Tuning a nanobody against a Streptomyces DksA C4-type domain protein

The target is a DksA C4-type domain-containing protein from Streptomyces: MHDPHPSELSRLAKLRVVEEYQAHQLERTRAVIRELEAEQERQRERDKKRRIEVSWKLQPSRADGGVALLHRANCGLYTKQIGYLDAMEAQIAMAEEGIECCQICRPQD

The starting binder is a nanobody, numbered sequentially along its chain: QVKLQQSGGGLVQPGGSLRLSCAASESIRLFSRAGWYRQAPGNQRELVATIMIDGDTNYADSVKGRFTISRDNAKNTVYLQMNNLEPGDTAVYYCNLKRFSRTREGPQYWGQGTQVTVSS

Every structure and binding outcome here is a computed prediction, and nothing has been measured.

Round 1. True or false: S101V, in the binder's CDR3, boosts predicted affinity for the target.

Prediction: false, affinity goes down. S101 makes a backbone-to-backbone hydrogen bond with target G65, and the mutant cannot be placed reliably. Valine keeps the same backbone atoms, so its branched side chain may disturb the loop shape that positions them. The starting design remains the baseline.

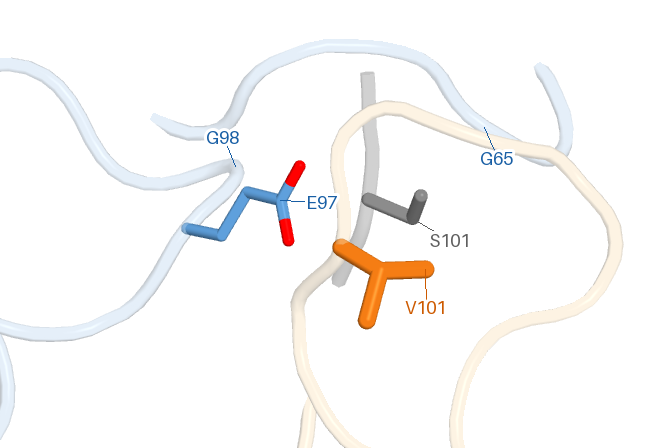
S101V near target G65, E97 and G98, with the old side chain gray, the new one orange and target residues blue. The close-ups each come from a single predicted structure, whose polar contacts are dashed; the text counts only contacts that most of the models share.

Round 2. Is S27G in CDR1, with R102F and R104K in CDR3, a gain, a loss or a wash?

Prediction: a large loss. Binder S27 hydrogen-bonds to target E89, R102 forms a salt bridge with target E100, and R104 only grazes the target. Glycine and phenylalanine cannot make those side-chain bonds, but the mutant's pose is uncertain and no single mutation can be blamed. The baseline stays.

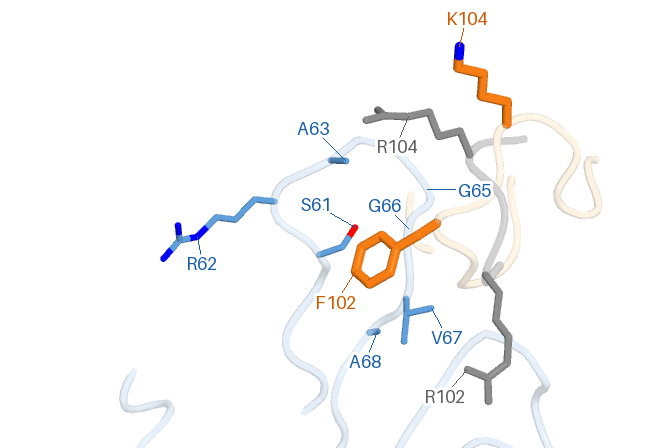
R102F and R104K, laid onto the earlier design's pose, near target S61, R62, A63 and V67.

Round 3. True or false: with R102K alone, predicted binding falls below the baseline.

Prediction: false, it binds about as well. Lysine still rests against target V67 and trades the E100 salt bridge for contact with target E97. Another long, positive side chain seems acceptable beside these acids, but R102 is kept.

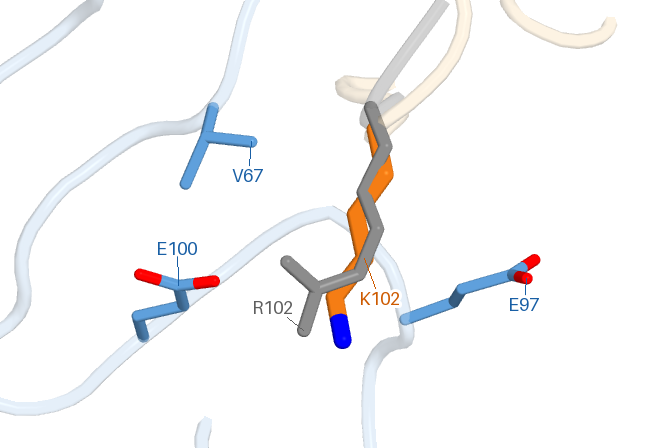
R102K with target V67, E97 and E100.

Round 4. True or false: M52R, in CDR2, raises predicted affinity.

Prediction: true, affinity goes up. Methionine only brushes target D64. Arginine forms a salt bridge with it and hydrogen-bonds to the backbone of target S61, which suggests that this loop welcomes a long, positive hydrogen-bond donor. M52R enters the baseline.

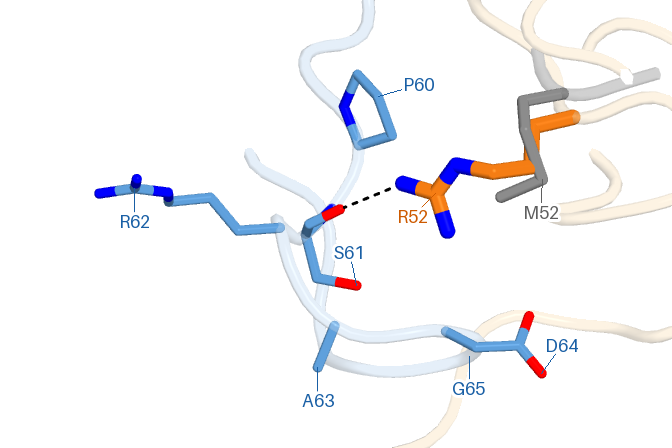
M52R beside the target loop from P60 to G65.

Round 5. Quick check on I53L in CDR2, with F100Y and R102E in CDR3: gain, loss or wash?

Prediction: a large loss. Binder I53 and F100 both lean on target L58 and P60, while R102 pairs with target E100. The mutant has no dependable pose. Putting an acid beside target E97 and E100 is a plausible cause, though this round cannot separate the mutations. None is kept.

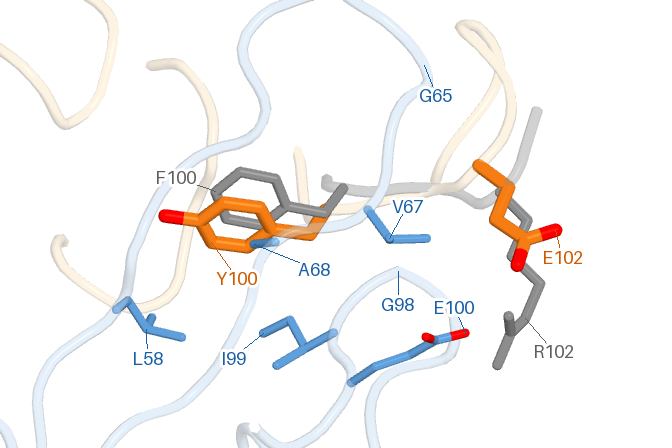
F100Y and R102E near target L58, V67, I99 and E100.

Round 6. True or false: L30Y in CDR1, with S101R and R102K, leaves predicted binding weaker than the baseline.

Prediction: true, it binds less well. Binder L30 sits against hydrophobic target L85 and I92, and S101 holds the backbone bond to target G65; the new contacts are uncertain. Since R102K was harmless earlier, suspicion falls on the bulkier residues at 30 and 101. The baseline is unchanged.

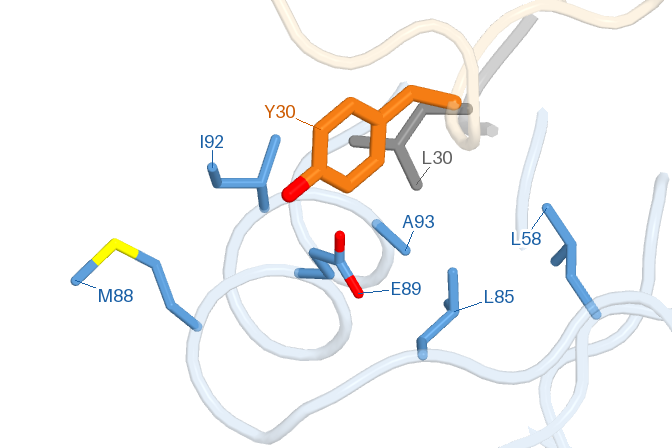
L30Y near target L58, L85, E89 and I92.

Round 7. True or false: R29F, in CDR1, improves predicted affinity.

Prediction: true, affinity rises. Arginine touches target L85, bonds to the backbone of target Y84 and forms a salt bridge with target E89. Phenylalanine gives up those bonds and lies across L85 and the helix residues E89, I92 and A93. Covering this largely hydrophobic patch appears to be worth more.

Its neighbors adjust: binder S27 loses target E89, L30 moves from target L85 to E96, S32 bonds to the target G65 backbone, and R52 reaches target P60. R29F is carried forward.

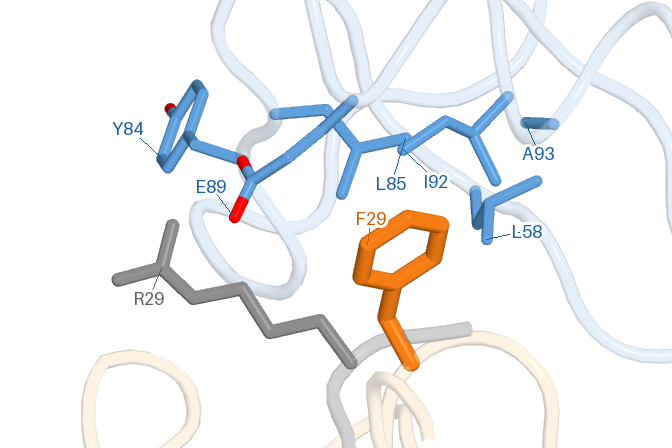
R29F with target L85, E89, I92 and A93.

Round 8. Does G106V, in CDR3, come out as a gain, a loss or a wash?

Prediction: a loss. Valine turns a glancing touch on target G65 into firmer contact, but binder S101 loses a backbone bond to target V67, K98 loses target G65, and F29 loses target A93. The extra bulk probably nudges the binder out of position. G106 stays.

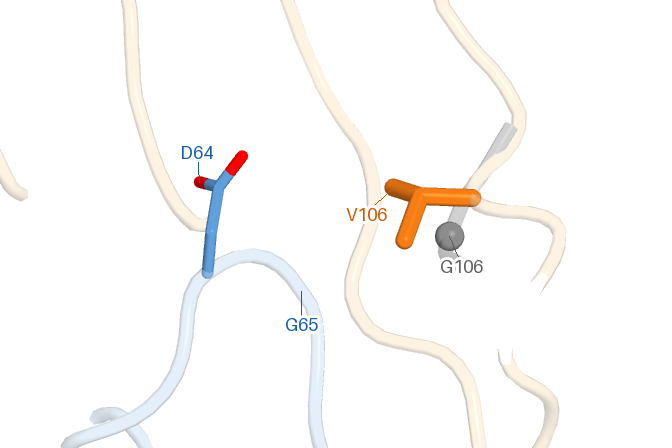
G106V beside target D64 and G65.

Round 9. True or false: with R52D, the binder is expected to hold the target less well than the baseline does.

Prediction: true, binding weakens. Arginine engages target P60, S61 and D64, whereas aspartate makes no lasting contact, and binder S32 also loses its bond to target G65. A short acid likely cannot reach the loop and may be repelled by target D64. R52 is retained.

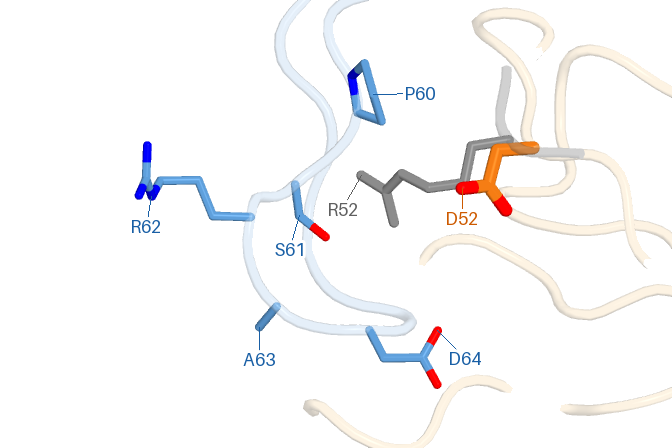
R52D near target P60, S61 and D64.

Round 10. True or false: K98R, in CDR3, strengthens predicted binding.

Prediction: false, affinity drops sharply. Lysine nestles against target D64 and G65, but arginine keeps neither contact. Binder S27 regains target E89, yet F29 loses target I92 and A93, and S32 loses target G65. The charge is the same, so the broader tip of arginine is the likely problem. K98 remains.

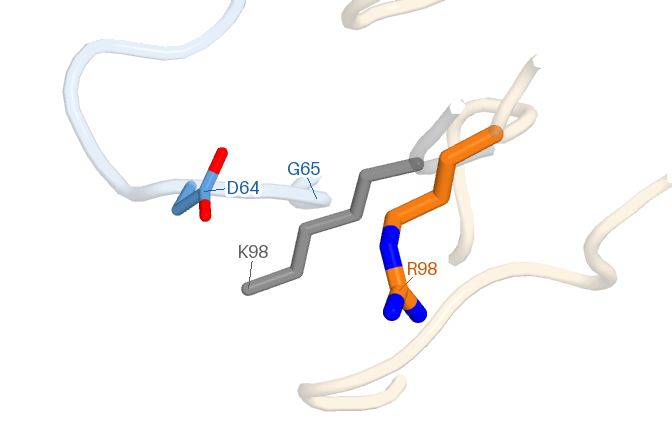
K98R beside target D64 and G65.

Round 11. What about S32A and A34E, around the end of CDR1, with T103S in CDR3: gain, loss or wash?

Prediction: a gain. Binder position 32 swaps a hydrogen bond to target G65 for simple contact, 34 has no stable contact before or after, and 103 stays at the fringe. Binder I53 picks up target G83, while S101 loses its bond to target V67. These shifts do not clearly explain the gain. All three mutations join the baseline.

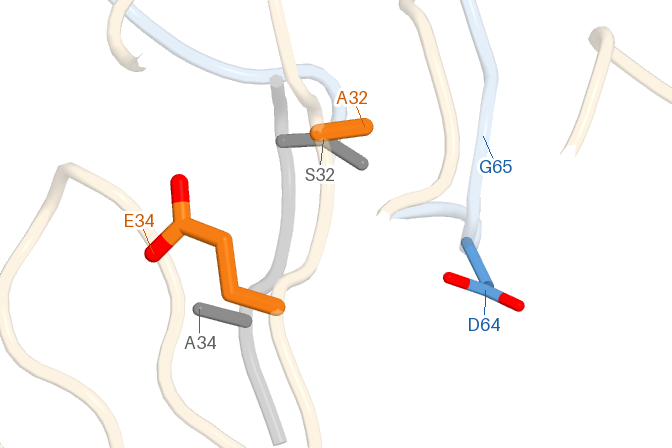
S32A and A34E near target D64 and G65.

Round 12. True or false: R33P in CDR1, I53P in CDR2 and S101G in CDR3 together weaken predicted binding.

Prediction: true, and by a lot. In the baseline, binder R33 forms a salt bridge with target D64, I53 touches target L58, P60 and G83, and S101 bonds to the target G66 backbone. The mutant settles into no trustworthy pose. Removing a charge and altering backbone flexibility in three loops could each contribute. The set is dropped.

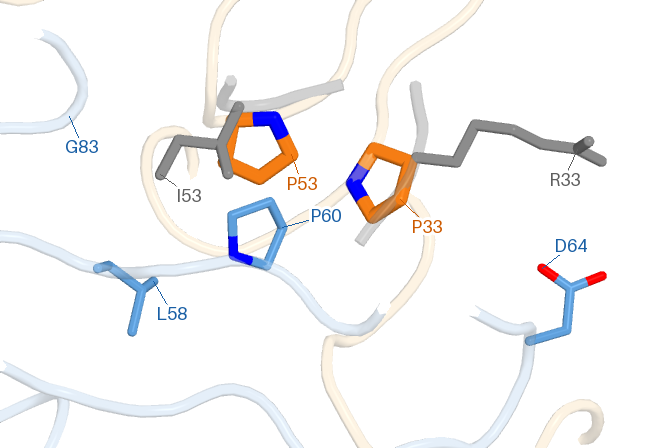
I53P and R33P near target L58, P60, D64 and G83.

Round 13. True or false: G55E, in CDR2, lifts predicted affinity.

Prediction: false, affinity stays about level. Glutamate rests on target I82, which glycine hardly reaches, but binder I53 loses target G83. The two changes may offset each other, and the baseline holds.

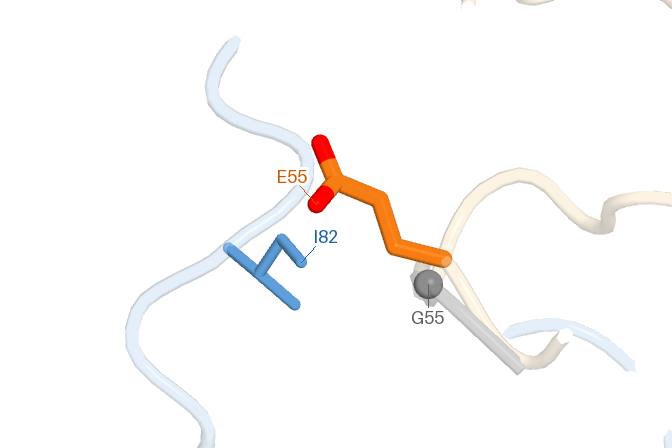
G55E beside target I82.

Round 14. Quick check on S27N, in CDR1: gain, loss or wash?

Prediction: a gain. Serine has no regular target contact at this stage, and asparagine only skims target I92, while binder R102 loses a bond to the target E97 backbone. The contacts offer little explanation. S27N becomes part of the baseline.

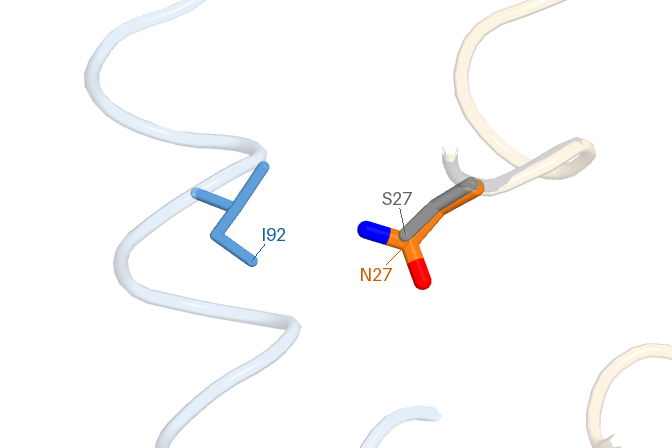
S27N near target I92.

Round 15. True or false: with L30F, in CDR1, predicted binding no longer matches the baseline.

Prediction: true, it binds much less well. Both side chains touch target I92 and E96, but binder F100 loses target I99. The ring may crowd the neighboring CDR3 contact, which would also fit the loss in the round containing L30Y. L30 is kept.

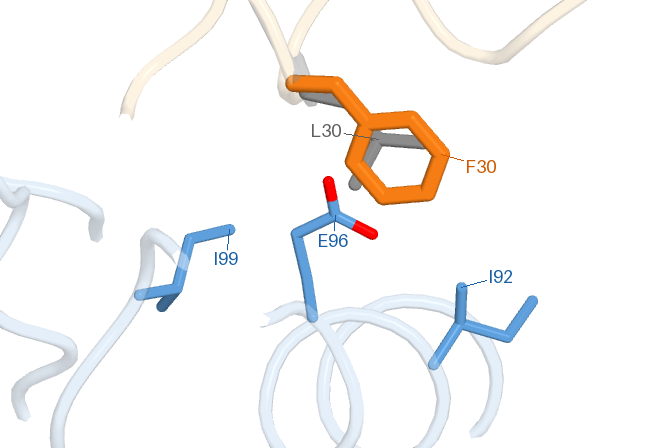
L30F with target I92, E96 and I99.

Round 16. True or false: G55E raises predicted affinity now that the baseline carries N27.

Prediction: false, affinity is again about level. Glutamate meets target I82 as before, and binder S101 recovers a backbone bond to target V67. Added contacts need not add up to a benefit, and the mutation is set aside.

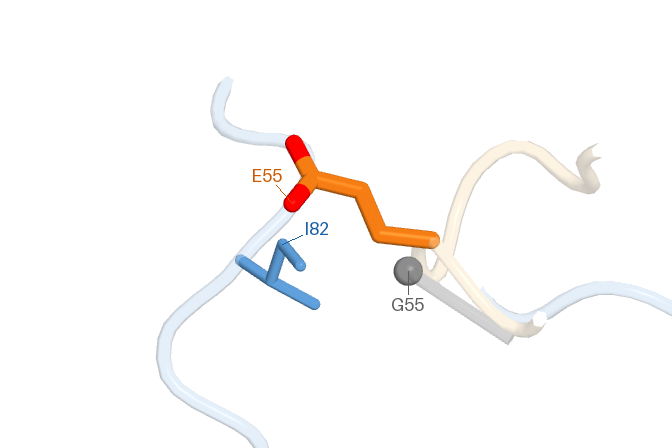
G55E next to target I82.

Round 17. Are I53V, G55E and F100Y together a gain, a loss or a wash?

Prediction: a gain. Binder V53 keeps target P60 but releases L58, and E55 lies against target I82. Y100 retains phenylalanine's contacts with target P60, A68, G98 and I99 and adds S61 and G66, so its hydroxyl may suit the polar edge of this site.

Binder R52 gains hydrogen bonds to target S61 and the A63 backbone, and framework N73 bonds to target E89, although A32 loses target G65. No mutation earns the credit alone, but tyrosine is evidently tolerated here despite round 5. All three are adopted.

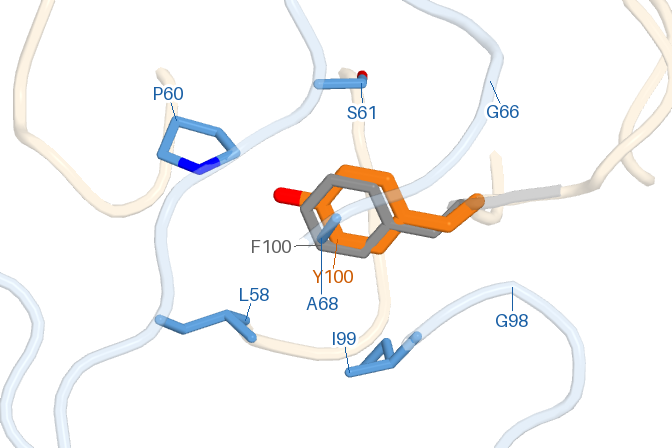
F100Y with target P60, S61, G66, A68, G98 and I99.

Round 18. True or false: N27T leaves predicted binding weaker than the baseline.

Prediction: true, far weaker. Threonine loses asparagine's faint touch on target I92, and binder N73 loses its bond to target E89. Branching near the backbone might reshape CDR1, though the contacts only partly account for so large a drop. N27 stays.

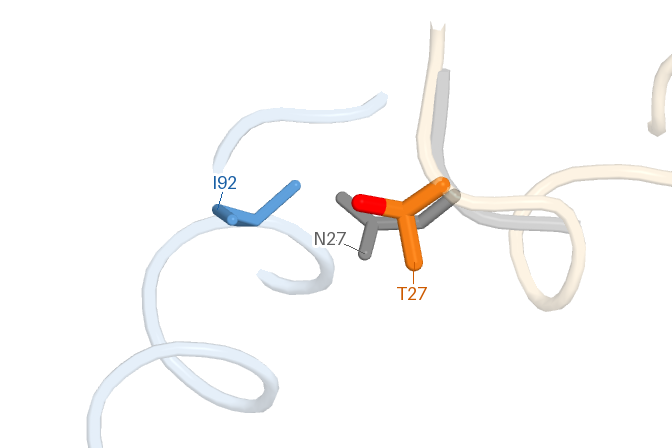
N27T near target I92.

The best design comes from round 17 and is predicted to bind far better than the start, with a confidently modelled interface. It carries S27N, R29F, S32A, A34E, M52R, I53V, G55E, F100Y and T103S: QVKLQQSGGGLVQPGGSLRLSCAASENIFLFAREGWYRQAPGNQRELVATIRVDEDTNYADSVKGRFTISRDNAKNTVYLQMNNLEPGDTAVYYCNLKRYSRSREGPQYWGQGTQVTVSS

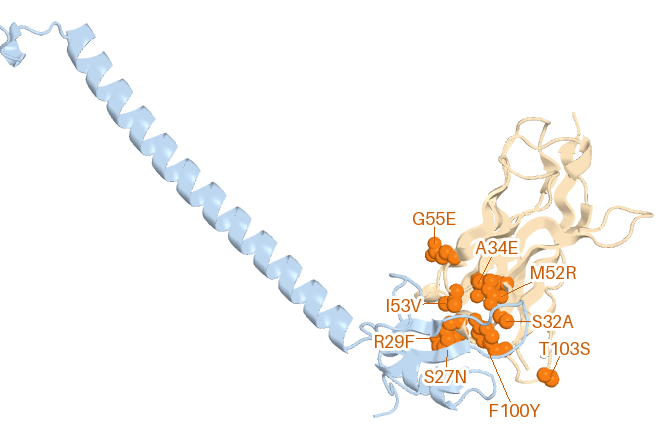
The final complex, with the target pale blue, the binder pale orange and side chains that differ from the start as orange spheres.

So what does this target want? The predictions favor an aromatic ring at binder position 29, covering target L58, L85, E89, I92 and A93, with leucine at 30 and asparagine at 27. A second ring at 100 lies between target P60, A68 and I99, and a modest hydrophobic residue at 53 also meets P60.

Around these rings, the predictions favor positive side chains. Binder R33 and K98 pair with target D64, R52 hydrogen-bonds to the same loop, R99 pairs with target E96, and R102, where lysine also serves, pairs with target E97 and E100. Serine at 101 and glycine at 106 seem to let CDR3 sit close to the target backbone.

The models argue against an acid at 52, a ring at 30, arginine at 98, threonine at 27, and valine at 101 or 106. Removing the positive charge at 33 or 102 also looks risky, although that was only tried alongside other mutations.